Target, a bacterial UBC core domain-containing protein: MLPAIDEDHLRARAPDSVVSLDGGMICVLIPSFPLPANFTKTNADLLLRLSPGYPDVPPDMWWFEPPVLRADGRPIAATDVHENYLGRTWQRWSRHLAPGQWRSGIDSLESFLALVRKELEMAAKVLAA

Starting binder, a nanobody (VHH): DVQLVESGGGLVQAGGSLRLSCAASGFTFSDRQMYWGRQAPGKGREWVSGISTDGRFAAYASSVKGRFTISRDNAKNTLYLQMNNLKPEDTALYYCAKLFEGGESEDDLDDNLYWGQGTQVTVSS

Predicted complex (target, then binder):
């Protein structure tokens, strides 16, 4: 089960979210997660996969379906792996927390989703070669 | 060894069409998002199009939307670019590309790509 703070956050900010078990992981599905400008779509379904040790074990990586692609056809780093969960094929975003970045008892899904949004904004920017 | 071998380029009049192919080997093609890029003489590299692993989702540079179609045949390990209504500004070396296998979150895409030698497309007025 998720901590109460995370259940409250999801109820308030993502009321259509679905929490389930799959392959020994706690799966949090957030439908129609908003995307910034410069992607081919305005939203995609977001999957978080949490260890049974969450929140002592931090979240790692996240997944989108349909795949998140830049509207201009440029690649996005570390999004080339696709994995099957919950009967769907998901684009994996291989992003990892730095050592010490996750603070057990302080950080939550709210803080992790803020990281996801930050990474989407960075991926949307035009980068010089 | 990863190899990407482009073909199908040539000289064509404006308004014409070409179909480029990219034969892929040395990796599991169906597991990878694939891309086309191009480089015109004296210019930097420009991304043209990208396609999901199963071919269901594609994206295009604004300069080619509606004229170019990316596709793939995973059974043949081959990526395609159908180029219609070609214009002189489409003249470039065209190459296919893939990201490094299982790459981590790094800022510099150019250091994390495999790409082929390219096939020349020349569009005359």
């Amino acid at each position: 089960m998720l901590p109460a703070i995370d259940e409250d956050h999801l109820r308030a900010r993502a009321p259509d979210s679905v929490v389930s078990l799959d392959g020994g992981m706690i799966c949090v599905l957030i439908p129609s997660f908003p995307l910034p400008a410069n992607f081919t779509k305005t939203n995609a379904d977001l999957l978080l996969r949490l260890s049974p040790g969450y929140p002592d074990v931090p979240p790692d990586m996240w997944w989108f379906e349909p795949p998140v692609l830049r509207a201009d056809g440029r690649p996005i780093a570390a999004t080339d792996v696709h994995e099957n969960y919950l009967g769907r094929t998901w684009q994996r975003w291989s992003r990892h927390l730095a050592p010490g970045q996750w603070r057990s008892g302080i950080d939550s899904l709210e803080s992790f989703l803020a990281l996801v949004r930050k990474e989407l904004e960075m991926a949307a920017k035009v980068l010089a070669a | 060894d990863v190899q990407l071998v482009e073909s199908g380029g040539g000289l064509v009049q404006a308004g014409g069409s070409l179909r480029l192919s990219c034969a892929a080997s040395g990796f599991t093609f169906s597991d990878r998002q694939m891309y086309w890029g191009r480089q015109a003489p004296g210019k930097g590299r420009e991304w043209v199009s990208g396609i999901s692993t199963d071919g269901r989702f594609a994206a295009y540079a604004s300069s080619v939307k509606g004229r170019f179609t990316i596709s793939r045949d995973n059974a043949k390990n081959t990526l395609y670019l159908q180029m219609n209504n070609l214009k002189p500004e489409d003249t470039a070396l065209y190459y296919c590309a893939k990201l490094f296998e299982g790459g981590e979150s790094e800022d510099d895409l150019d250091d994390n790509l495999y790409w082929g030698q390219g096939t020349q497309v020349t569009v005359s007025s």

The site comprises target loops, chiefly P66, P67, L69 to D80 and S94 to H96, together with strand residues including V81, H82, Q91 and R92. In the starting design, binder R32 forms a salt bridge with target D80, and binder Y35, W47, L99 and L109 gather around target P75. Numbering is sequential along each chain and follows no antibody scheme. All structures are computer models, and the effects on binding are predicted from them rather than measured.

Round 1 changes G to H at position 50 in CDR2 and S to D at position 105 in CDR3, and is predicted to destabilize the complex severely. Binder G50 originally grazes target G73, while binder S105 has no lasting contact. The variant cannot be placed reliably on the target. A histidine ring may not fit where glycine sits, but the two substitutions are not separated. The starting sequence remains the working design.

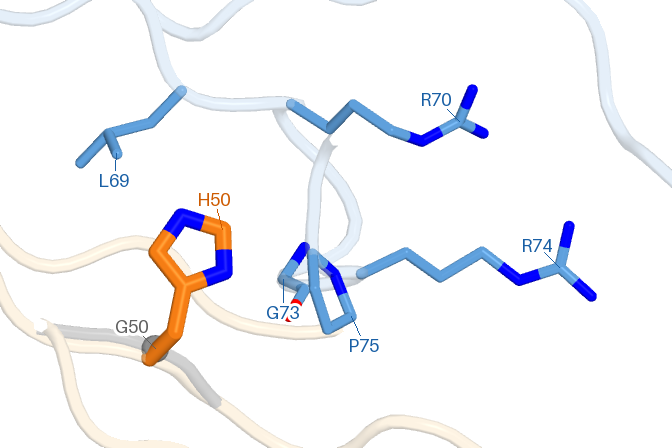
G to H at position 50, overlaid on the earlier pose, with the old side chain gray, the new one orange and target L69, R70, G73, R74 and P75 blue. Each close-up shows one of several predicted models, with close polar atoms joined by dashes; the description keeps to bonds found in a majority of the models.

In round 2, R to H at position 56 in CDR2 is predicted to be neutral. The arginine only brushes target E65, so losing that contact probably costs little despite their opposite charges. Elsewhere, binder Q33 trades a hydrogen bond to the target T79 backbone for bonds with target D80 and H82. The substitution is not kept.

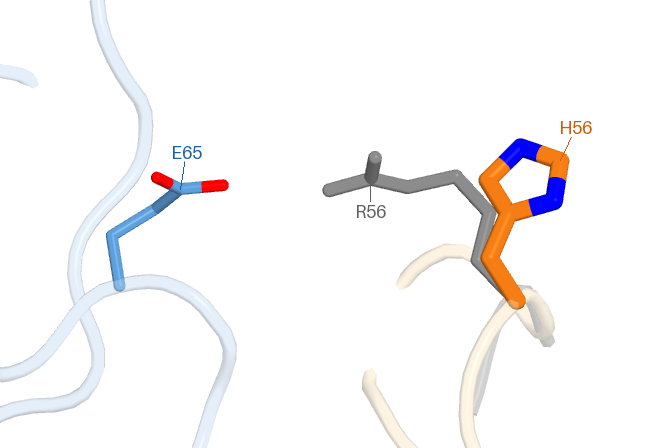
R to H at position 56, shown with target E65.

Round 3, L to T at position 113 in CDR3, is predicted to stabilize the complex strongly. Neither residue contacts the target consistently. However, binder R32 now rests against target V81, and binder Q33 exchanges its bond to target T79 for packing and a backbone hydrogen bond with target D80. The smaller, more polar threonine may act indirectly through the shape of the loop. A similar Q33 shift brings no benefit in round 2, so the contacts do not fully explain the gain. This variant becomes the working design.

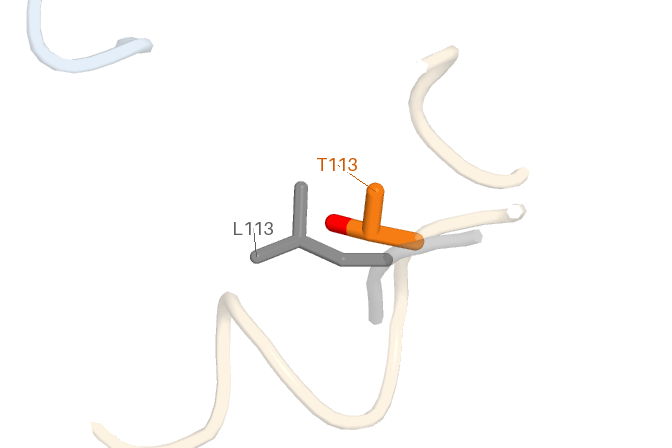
L to T at position 113, with no target residue near enough to draw.

Round 4 substitutes F to Y at position 57 in CDR2, with a neutral predicted effect. Either ring lies against target K41, P66 and P67, and the added hydroxyl finds no new partner. Binder K65 loses its hydrogen bond to the target A71 backbone. The working design retains phenylalanine.

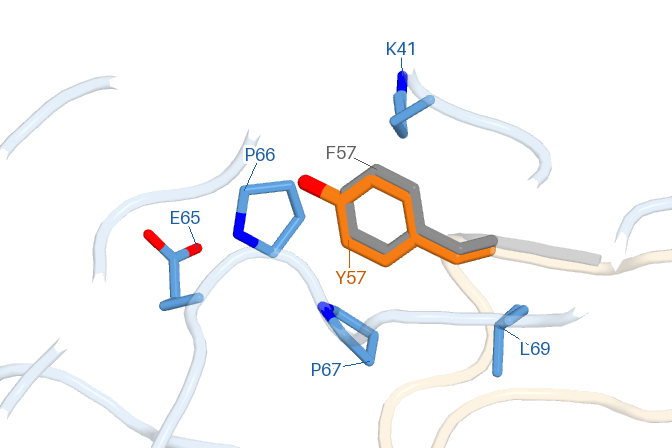
F to Y at position 57, among target K41, E65, P66, P67 and L69.

Round 5 combines F to Y at position 57 with E to D at position 106 in CDR3, and predicted stability is essentially unchanged. The ring keeps its partners, and binder K65 again loses its bond. The shorter aspartate gives up the glutamate's packing against target I76 and A77 and its bond to the A77 backbone. Binder S105 gains contact with target R95, which may compensate. Neither substitution is carried forward.

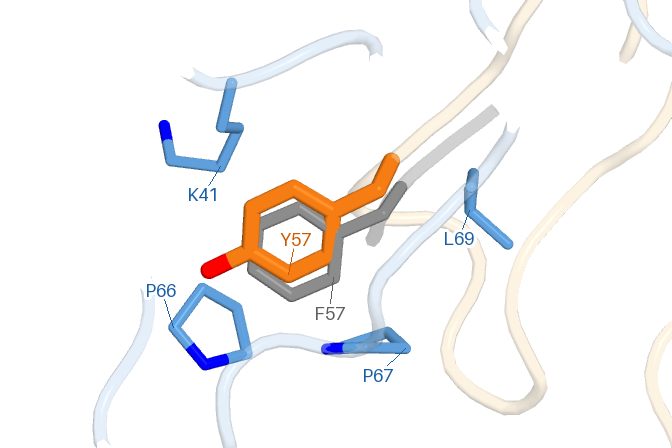
F to Y at position 57, beside target K41, P66, P67 and L69.

In round 6, F to I at position 100 and G to Q at position 103, both in CDR3, are together predicted to be beneficial. Isoleucine drops the phenylalanine's marginal contact with target D80. Glutamine preserves the main-chain hydrogen bond that glycine makes with target A78. Replacing a flexible glycine could steady the loop, but the contacts offer no clear explanation and neither substitution can be credited alone. Both enter the working design.

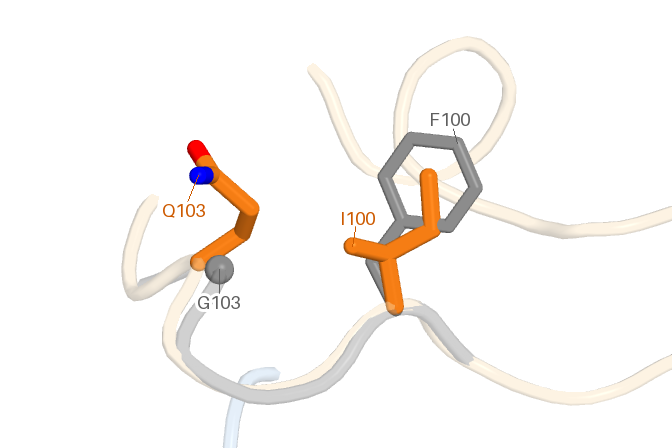
F to I at position 100 and G to Q at position 103, with no target residue close enough to show.

Round 7, T to S at position 53 in CDR2, is predicted to stabilize the complex. Both residues sit against target H82 and hydrogen-bond to it, so the contacts do not distinguish them. Serine keeps the hydroxyl and sheds a methyl group, which may ease the fit beside the histidine ring. The working design adopts S53.

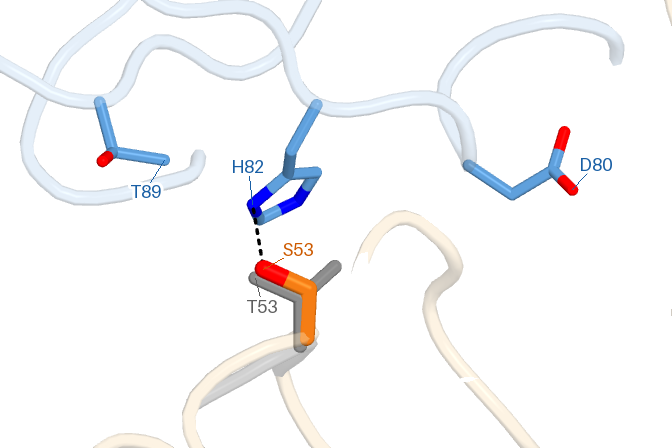
T to S at position 53, with target D80, H82 and T89.

Round 8 introduces D to N at position 31 in CDR1 and is predicted to be neutral. Both residues bond to target H82 backbone to backbone, an interaction that should depend little on side-chain charge. Aspartate stays.

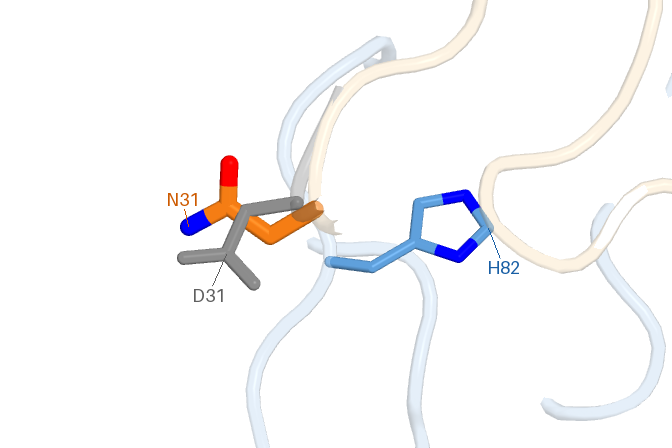
D to N at position 31, next to target H82.

In round 9, Y to K at position 35 in CDR1 is predicted to be highly deleterious. The tyrosine lies against target P75, whereas the lysine variant yields no dependable binding arrangement. Aromatic rings pair well with proline, and a flexible, charged chain probably cannot replace that flat surface. The working design keeps Y35.

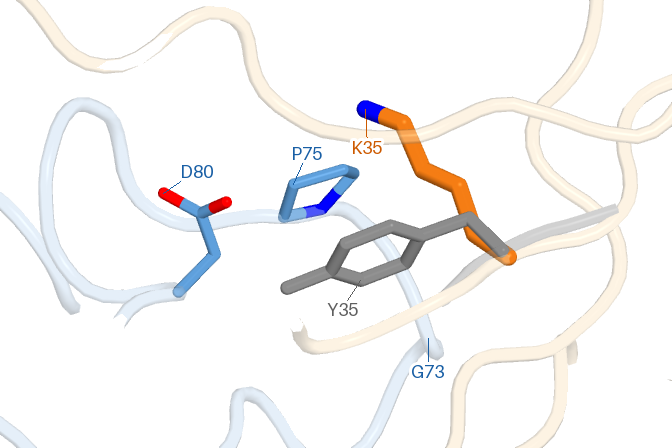
Y to K at position 35, superposed on the earlier pose with target G73, P75 and D80.

Round 10, Q to V at position 103, is predicted to leave stability about the same. The main-chain hydrogen bond to target A78 persists, as it does with glycine and glutamine, suggesting that this contact accepts quite different side chains. Glutamine is retained.

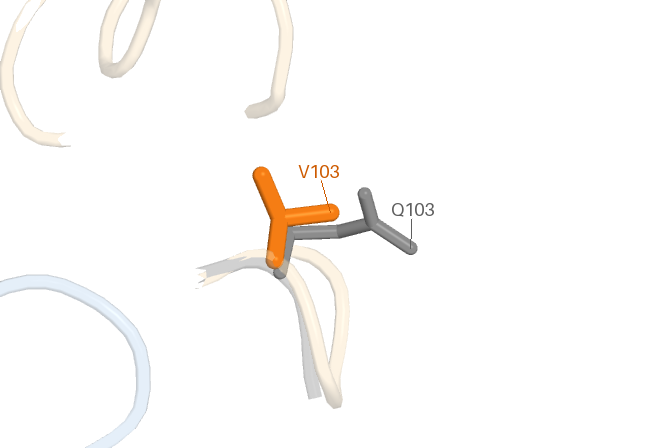
Q to V at position 103, with no target residue within drawing range.

Round 11 changes A to E at position 59 in CDR2 and is predicted to destabilize the complex greatly. Alanine lightly touches target T40, L69, R70, A71 and G73. Glutamate presses against target L69 and G73 and hydrogen-bonds to the target R70 backbone. The cost of confining a larger, charged group in this space probably outweighs the new bond. The substitution is discarded.

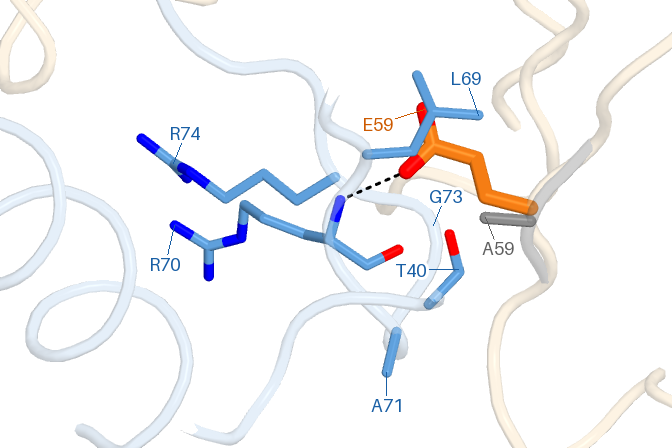
A to E at position 59, with target T40, L69, R70, A71, G73 and R74.

In round 12, Y to R at position 35 and A to L at position 59 are predicted to be strongly deleterious. The nanobody takes up a different pose. Binder R35 lacks the tyrosine's contact with target P75 and only skims target A77, while binder L59 meets target A77, A78 and R95. Loss of the ring, added bulk at position 59, or both may disrupt the earlier fit. The working design is unchanged.

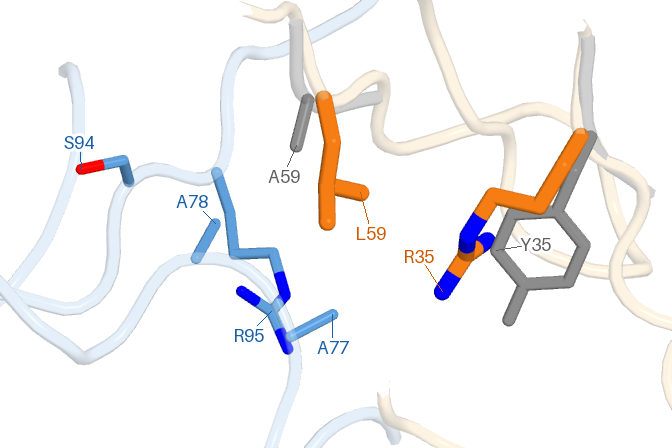
Y to R at position 35 and A to L at position 59, with the old binder overlaid on the new pose near target A77, A78, S94 and R95.

Round 13 applies F to Y at position 57 to the current working design, and the prediction is again neutral. Contacts with target K41, P66 and P67 are preserved, consistent with the shared ring doing the work. Phenylalanine remains.

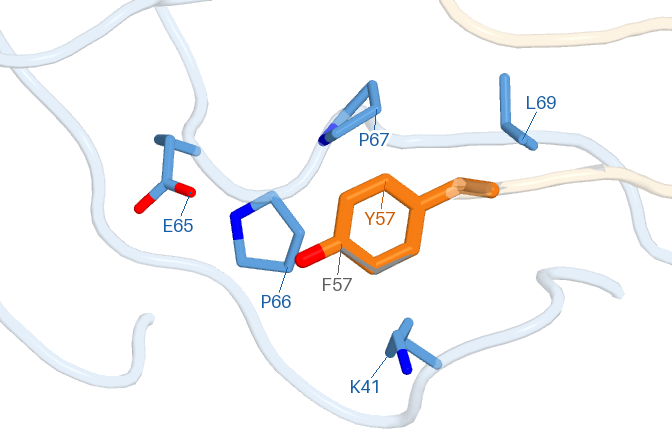
F to Y at position 57, shown with target K41, E65, P66, P67 and L69.

Round 14 pairs L to E at position 99 with Q to Y at position 103, both in CDR3, and is predicted to cause a large destabilization. Binder L99 ordinarily packs against target P75 and D80, and binder Q103 bonds to the target A78 backbone. No reliable pose emerges for the variant. Glutamate is the likelier cause, since it replaces a hydrophobic contact with a negative charge beside target D80, although the tyrosine may contribute. Neither is kept.

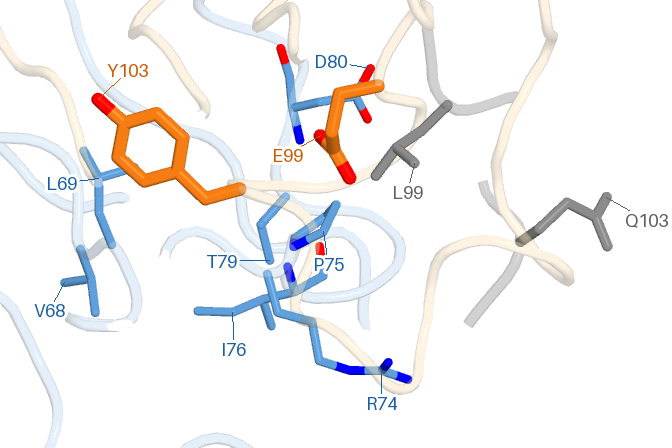
L to E at position 99 and Q to Y at position 103, laid over the earlier pose, with target residues including P75, I76, T79 and D80.

In round 15, E to D at position 106 alone is predicted to be neutral. Glutamate touches target I76 and A77, hydrogen-bonds with target R74 and A77, and forms a salt bridge with target R95. Aspartate keeps only the bond to the A77 backbone, and binder E101 also loses its salt bridge with target R92. The contacts do not explain why these losses cost so little. Glutamate stays in the working design.

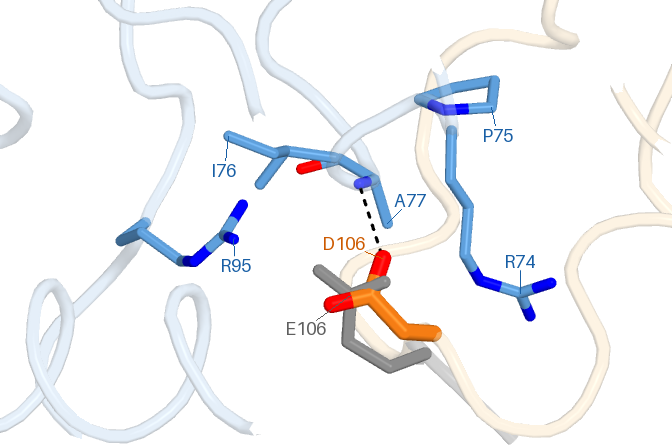
E to D at position 106, alongside target R74, P75, I76, A77 and R95.

Round 16, L to V at position 109 in CDR3, is predicted to have little effect on stability. Leucine reaches target R74, P75 and A77, while the shorter valine reaches only A77. Neighboring contacts also rearrange, perhaps offsetting the loss: binder Q103 now meets target A77, and binder S105 replaces E104 against target R95. Leucine is retained.

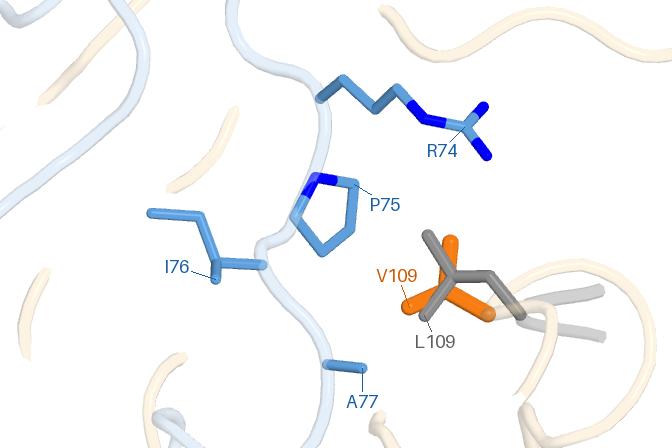
L to V at position 109, with target R74, P75, I76 and A77.

The best design overall is the working design from round 7. It carries T to S at position 53, F to I at position 100, G to Q at position 103 and L to T at position 113, and is predicted to form a much more stable complex than the starting nanobody.

Final sequence: DVQLVESGGGLVQAGGSLRLSCAASGFTFSDRQMYWGRQAPGKGREWVSGISSDGRFAAYASSVKGRFTISRDNAKNTLYLQMNNLKPEDTALYYCAKLIEGQESEDDLDDNTYWGQGTQVTVSS

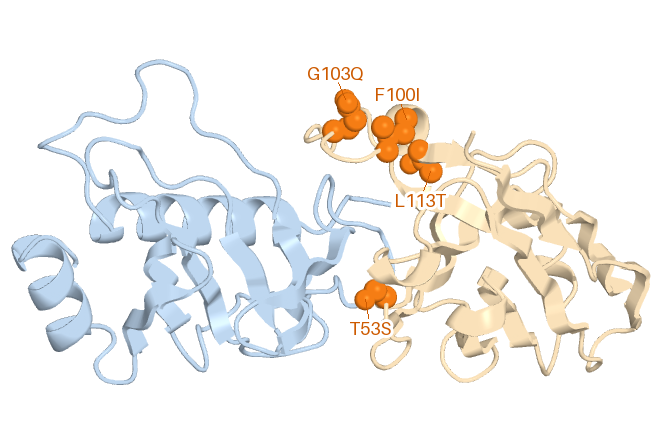
The whole final complex, with the target pale blue, the binder pale orange and the side chains that differ from the start as orange spheres.

The predictions favor a binder that surrounds target P75 with aromatic and hydrophobic side chains, here Y35, W47, L99 and L109, and lays an aromatic ring at position 57 against target P66 and P67. Polar contacts flank this patch. Binder R32 pairs with target D80, binder Q33 and S53 hydrogen-bond to target H82, and the backbone at binder positions 31 and 103 engages target H82 and A78, respectively. The roles of binder R32, Q33 and W47 rest on modelled contacts alone.

Serine is preferred to threonine at position 53, threonine to leucine at the noncontacting position 113, and I100 with Q103 is favored as a pair. The alternatives N31, H56, Y57, V103, D106 and V109 are tolerated without predicted gain. The predictions argue against lysine in place of the ring at position 35 and glutamate in place of the small alanine at position 59. Less certainly, because they appear only in paired substitutions, they also disfavor arginine at position 35, bulky residues at positions 50 and 59, and an acidic residue at position 99.